Student: The target is a carrier domain-containing protein from Pseudomonas.

Target sequence: MKEQILGIIYNAIENENHSLAQPISLEKGENTALYGVGGVLDSMSLVSIVIDVEQMIEEQLGVKMTLVNDSAMSPKRSPFQSVNTFANYILELNAQVSHGR

Starting binder: PSREEFKKLLRRFVKGAARLAVLVARNIKGGKLPPRLAKEVEEIKGELRETARKLGIEEKEAERIIDKAARGDLSVRKDVEKVAKRLLSQ

This is the structural model for those sequences.
């Protein structure tokens, strides 16, 4: 499951790169920085990527997730700091949906 | 801006406005957003204004579209598609 989630995130980033003045390199894979310290995304690009990921998860996995909420937008503890933290956030939320709807 | 740069800015404006509307529509409750999301919305509005200015979109038209997106009105997608069609035909 994590590999499928990573593939979805990479795809959303590549789609967003068509809109970015400086495309995000995926050379670092899971360690790719996104938002916050060391990240290059502004709020508009982050939200675009995250909403695209929500849609792809629903389409490919059949699961409805709300990834953006008030606590997730904290600049200090955002789950969107890197591809890895974003993937782990999705896995944690998916476990909650599977067990305690 | 070059032709490629212009197309990137246009994609950014169209996608950004549409995604802002989705963000707001999913999170607004009783006409209000939670405080951190409200702050992010204001930042996104600023980024959309700058993008619209670089595209040469008239300020009043840009503000109408951005305010519509910031209210969570999903029909803003139609507005931005019309702007994109107009600008690409020039």
């Amino acid at each position: 499951m994590k590999e499928q989630i990573l593939g979805i995130i990479y795809n959303a980033i590549e789609n967003e790169n068509h809109s970015l003045a400086q495309p995000i390199s995926l050379e670092k894979g899971e360690n790719t920085a996104l938002y916050g310290v060391g990240g290059v995304l502004d709020s508009m690009s982050l939200v675009s990527i995250v909403i695209d990921v929500e849609q792809m998860i629903e389409e490919q996995l059949g699961v409805k997730m709300t990834l953006v909420n008030d606590s997730a937008m904290s600049p200090k503890r955002s789950p969107f700091q890197s591809v890895n933290t974003f993937a782990n956030y999705i896995l944690e939320l998916n476990a909650q949906v599977s067990h305690g709807r | 801006p070059s032709r490629e740069e212009f197309k990137k800015l246009l994609r950014r404006f169209v996608k950004g406005a549409a995604r802002l509307a989705v963000l707001v529509a999913r999170n607004i409750k009783g006409g209000k957003l939670p405080p951190r999301l409200a702050k992010e919305v204001e930042e996104i509005k600023g980024e959309l204004r700058e993008t619209a200015r670089k595209l040469g979109i008239e300020e009043k038209e840009a503000e109408r579209i951005i305010d519509k997106a910031a209210r969570g009105d999903l029909s803003v997608r139609k507005d931005v598609e019309k702007v994109a069609k107009r600008l690409l035909s020039q």

All structures and changes in binding here are computed predictions, unconfirmed by experiment. What does the binder mutation L48V do?

Tutor: It gives a far poorer predicted binder than the start. Leu48, on the binder's second helix, rests against the target's Met44, and with valine no reliable complex is predicted. The shorter side chain may fail to reach that methionine.

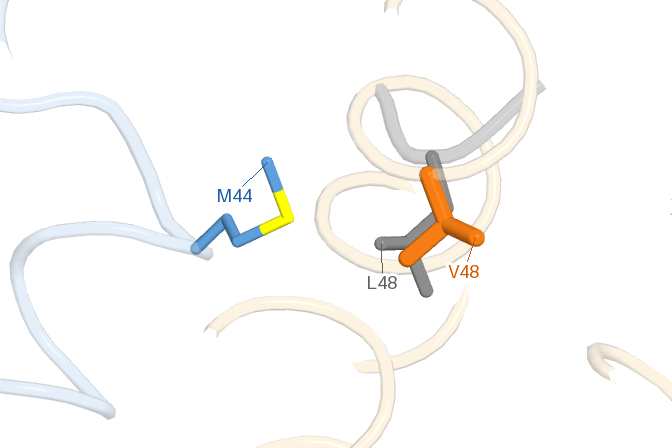
L48V overlaid on the starting pose, with the old side chain gray, the new one orange and the target's Met44 blue. The close-ups each come from a single predicted structure, whose polar contacts are dashed; the text follows the consensus of the predictions, so the two can differ.

Student: What about G16F, on the first helix?

Tutor: It scores far below the start. Binder Gly16 only grazes the target's Met44 and Ser48, and the mutant cannot be placed with confidence. There is probably too little room for a ring.

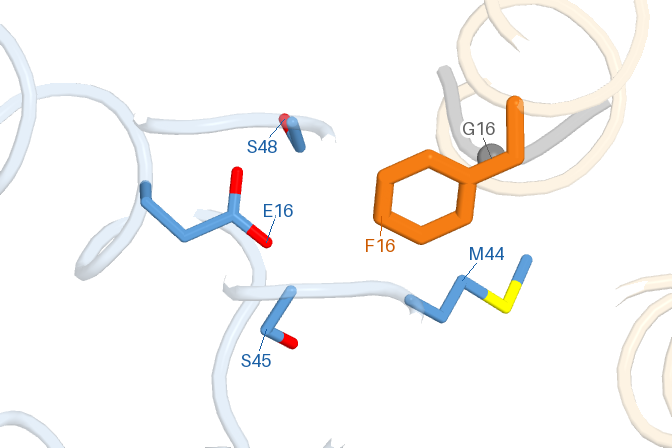
G16F beside target Glu16, Met44, Ser45 and Ser48.

Student: And L37K, on the second helix?

Tutor: That is predicted to be very harmful. Binder Leu37 lies against target Asn69, Asp70 and Met73, and its backbone hydrogen-bonds to Asp70. Lysine leaves the binding mode uncertain, perhaps because burying a charge here is costly.

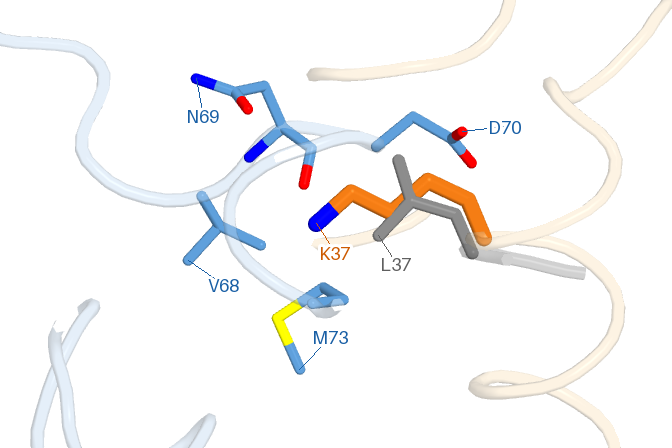
L37K overlaid on the starting pose, near target Val68, Asn69, Asp70 and Met73.

Student: How does L37R compare with the start?

Tutor: It is far inferior by the score, again with no dependable complex to replace leucine's contacts. Although the target's acidic Asp70 is close, this site seems to prefer a nonpolar side chain to a positive one.

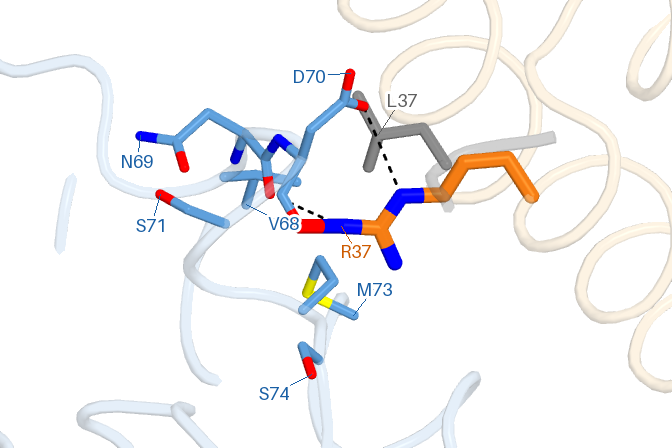
L37R with target Val68, Asn69, Asp70 and Met73.

Student: What happens with R19Y and I44H together?

Tutor: The mutant is a much poorer predicted binder. In the start, binder Arg19 touches target Ser48 and Ile51 and forms a salt bridge with Asp52, while binder Ile44 covers target Ser43, Met44 and Val47. No convincing arrangement emerges for the mutant, and neither mutation can be blamed alone.

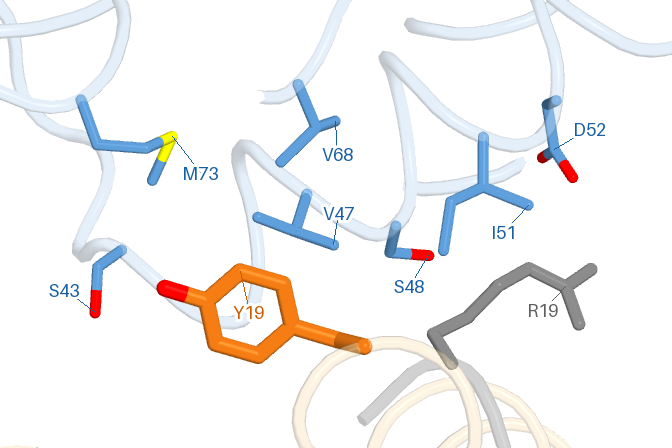
R19Y, with target residues including Ser48, Ile51 and Asp52.

Student: And I44T by itself?

Tutor: It scores below the start. Threonine hydrogen-bonds to target Ser43 and still meets Met44, but loses Val47. Binder Leu23 and Leu37 gain contacts with target Ile51 and Val68, respectively, which apparently do not make up for isoleucine's larger nonpolar surface.

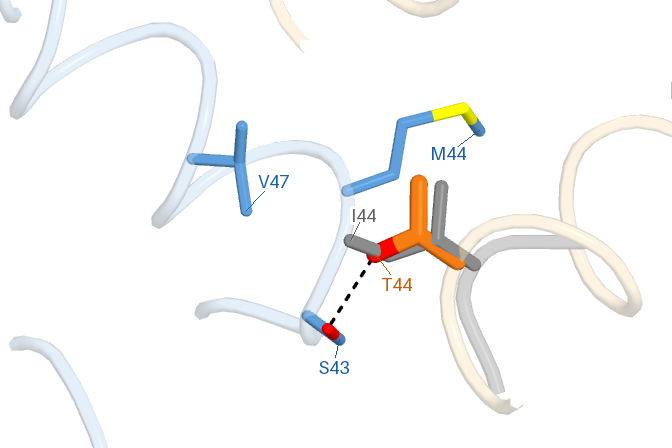
I44T facing target Ser43, Met44 and Val47.

Student: What does L37I do?

Tutor: It makes a far better predicted binder and becomes the running best. Isoleucine keeps target Asn69 and Asp70 and adds Val68, giving up Met73 and the backbone hydrogen bond to Asp70. Branching nearer the backbone may fit this target loop better while keeping the site nonpolar, though the contacts hardly explain so large a gain.

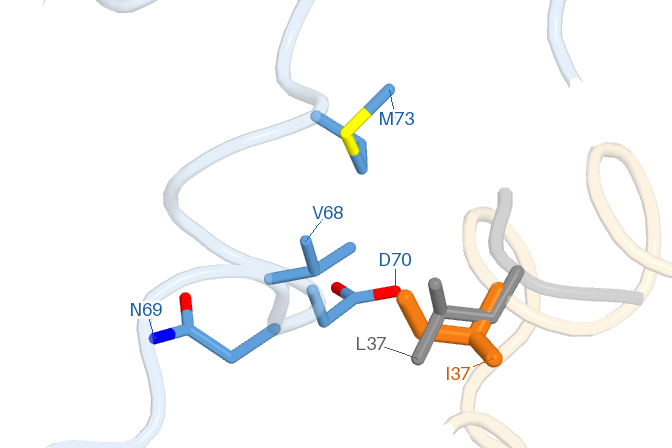
L37I against target Val68, Asn69, Asp70 and Met73.

Student: With Ile37 carried forward, how does G16Y fare?

Tutor: It scores far below the running best. Tyrosine reaches target Glu16, Met44 and Ser48 and hydrogen-bonds to that glutamate. But although other contacts appear, binder Arg12 loses target Asp42, Met44 and Ser45. As with phenylalanine, bulk in place of glycine seems to disturb the surrounding fit.

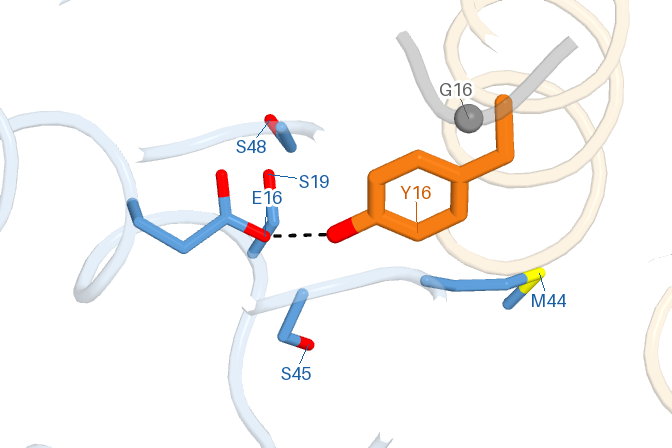
G16Y among target Glu16, Ser19, Met44, Ser45 and Ser48.

Student: What about R12K, on the first helix?

Tutor: It is predicted to be harmful. Lysine retains the salt bridge to target Asp42 and the contact with Met44, but drops the hydrogen bond to Ser45. Binder Glu40 also loses its bond to target Tyr35. Arginine's broad, branched tip probably serves neighboring partners in a way that charge alone cannot.

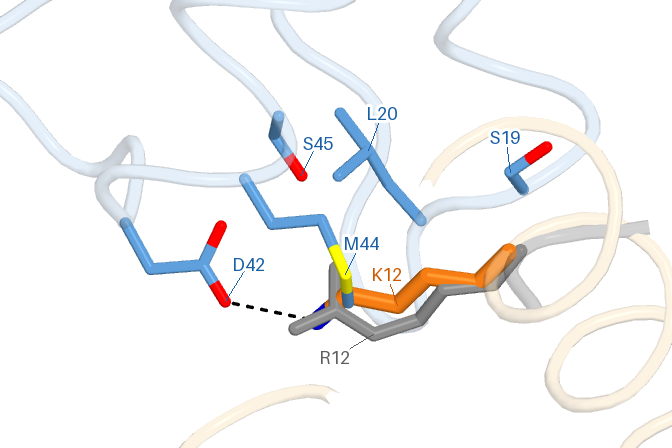
R12K near target Asp42, Met44 and Ser45.

Student: And R19A, further along that helix?

Tutor: This mutant is superior by the score and becomes the running best. Alanine gives up target Ile51 and the Asp52 salt bridge, sitting instead against Val47 and Ser48. A small side chain may let the helices settle together more comfortably, outweighing the lost charge pair.

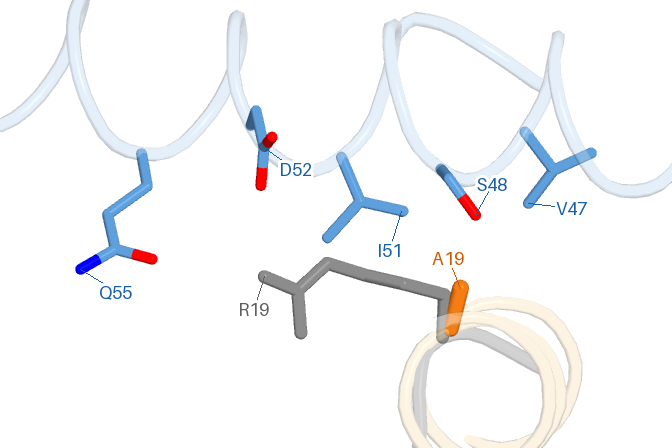
R19A opposite target Val47, Ser48, Ile51 and Asp52.

Student: What if K15Y and E47V are added to that?

Tutor: The pair is predicted to be very harmful. Binder Lys15 forms salt bridges with target Glu16 and Asp52. Binder Glu47 lies near the like-charged target Asp42, but also touches Met44 and hydrogen-bonds to its backbone. The mutant has no trustworthy docked structure, so which change matters is unclear.

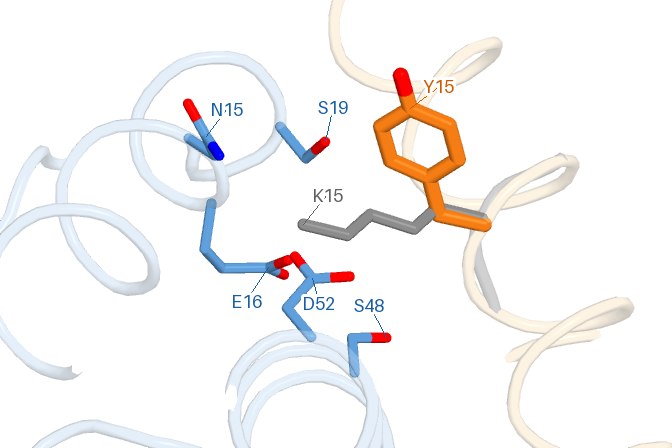
K15Y overlaid on the earlier pose, near target Glu16, Ser48 and Asp52.

Student: How about R26K with E40L?

Tutor: Together they score above the running best, and both are carried forward. On the first helix, Lys26 keeps arginine's salt bridge to target Glu54 and its contact with Thr66, adding a hydrogen bond to the Met65 backbone. On the second, Leu40 trades glutamate's hydrogen bond to target Ser43 for packing against Ser43 and Val47, and keeps Met73. Leucine plausibly suits that largely nonpolar patch, but the credit cannot be divided.

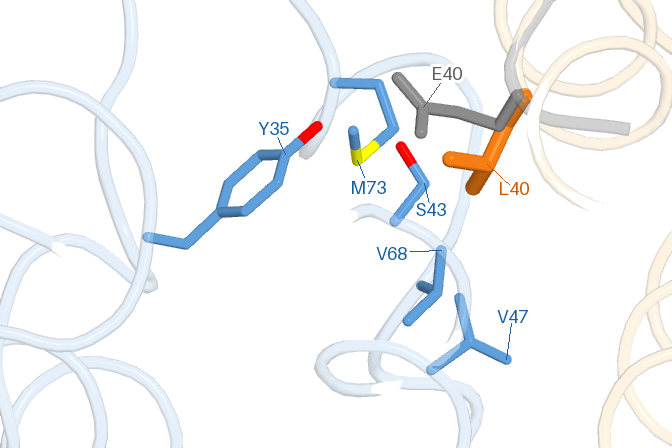
E40L amid target Tyr35, Ser43, Val47, Val68 and Met73.

Student: What does P35E do, at the start of the second helix?

Tutor: It is predicted to be harmless but no help, so proline stays. Either residue only brushes the target's Asp70.

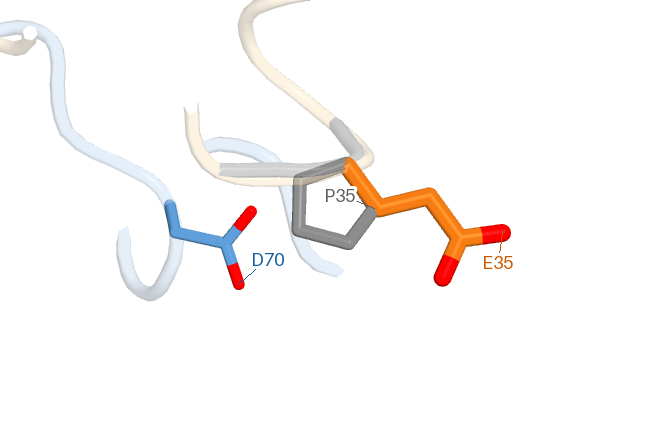
P35E next to target Asp70.

Student: And V22L, on the first helix?

Tutor: It scores about level with the running best and is not kept. Leucine meets target Ile51 just as valine does. Binder Lys26 loses its contacts with target Met65 and Thr66, at no evident net cost.

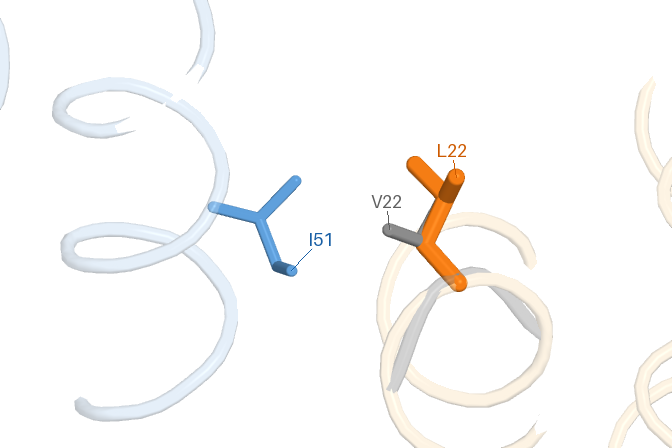
V22L alongside target Ile51.

Student: How does T51F, on the second helix, turn out?

Tutor: It is inferior by the score. Phenylalanine leans on target Met44, which threonine scarcely reaches, and binder Arg12 gains target Ser19. However, binder Lys8, Arg11 and Leu40 lose contacts with target Leu20, His18 and Ser43, respectively. The ring may nudge the rest of the interface out of place.

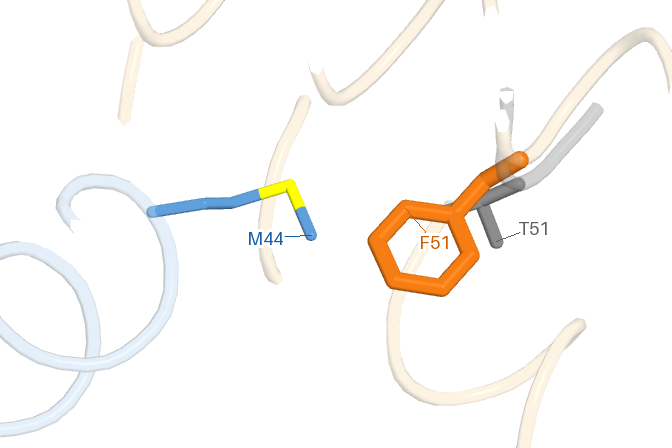
T51F beside target Met44.

Student: What about P35D?

Tutor: The score is essentially unchanged, and the running best stands. Like proline and glutamate, aspartate makes only glancing contact with target Asp70, suggesting a peripheral position.

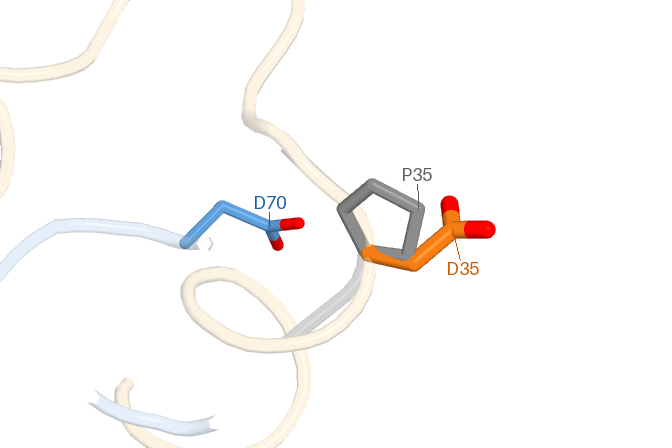
P35D near target Asp70.

Student: And K15N, on the first helix?

Tutor: It is predicted to be harmless, though it is not adopted. Asparagine loses the salt bridges to target Glu16 and Asp52 and only skims Ser19 and Ser48. Those bridges may be worth little, since charged groups must give up favorable contacts with water to pair.

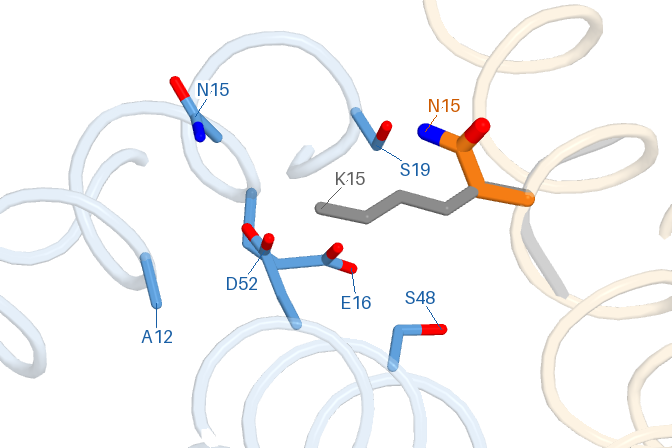
K15N with target Glu16, Ser19, Ser48 and Asp52.

Student: What comes of N27E with L40H?

Tutor: That mutant is a poorer predicted binder than the running best. Binder Asn27 hydrogen-bonds to the backbone of target Val68, whereas glutamate hardly engages that loop. Binder His40 gains hydrogen bonds to target Tyr35 and Ser43 but loses leucine's contact with Val47. Binder Ala19 and Lys26 shed contacts too. Either mutation, or both, could be responsible.

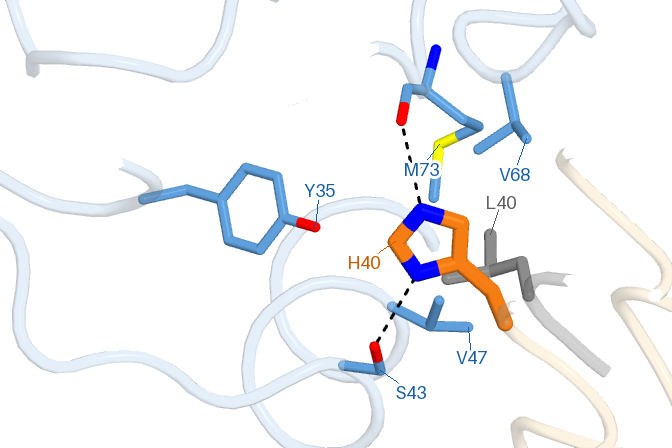
L40H among target Tyr35, Ser43, Val47, Val68 and Met73.

Student: How does V22I do?

Tutor: It scores on a par with the running best, so valine remains. Isoleucine also rests on target Ile51, which seems to accept these branched nonpolar residues about equally.

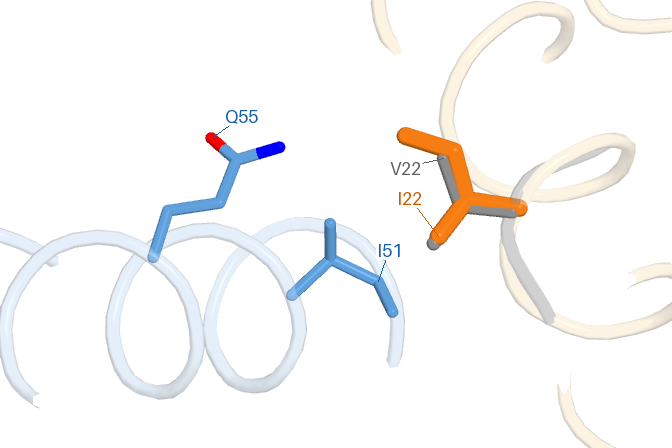
V22I facing target Ile51 and Gln55.

Student: Which design is best overall?

Tutor: The one carrying L37I, R19A, R26K and E40L. It is a far better predicted binder than the start, with a confidently modelled interface.

Its sequence is: PSREEFKKLLRRFVKGAAALAVLVAKNIKGGKLPPRIAKLVEEIKGELRETARKLGIEEKEAERIIDKAARGDLSVRKDVEKVAKRLLSQ

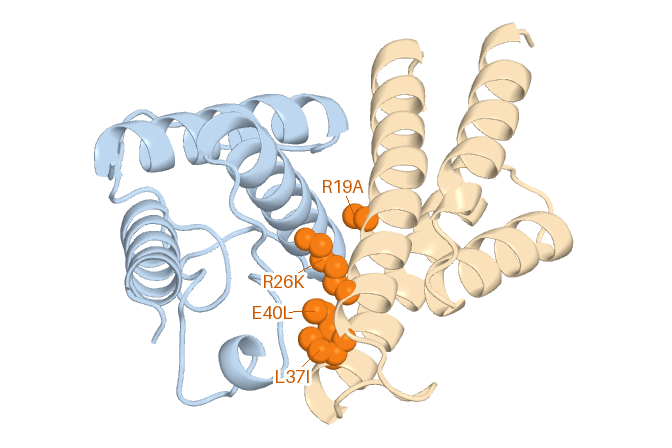
The whole final complex, with the target pale blue, the binder pale orange and the side chains that differ from the start as orange spheres.

Student: So what does this target want from a binder?

Tutor: The predictions favor well-fitted nonpolar side chains on the binder's second helix: Ile37 against the target loop from Val68 to Asp70, and Ile44 and Leu48 over target Met44. Binder Leu40, against target Val47 and Met73, is favored in combination with Lys26, near target Glu54. On the first helix, they favor Arg12 for target Asp42 and Ser45, small residues at 16 and 19, and a branched nonpolar residue at 22. Binder position 35 tolerates acidic residues, and 15 tolerates asparagine.

They disfavor aromatic rings at binder positions 16 and 51, positive charge at 37, and shorter side chains at 12, 44 and 48. Overall, a close fit appears to count for more in predicted binding than keeping every salt bridge.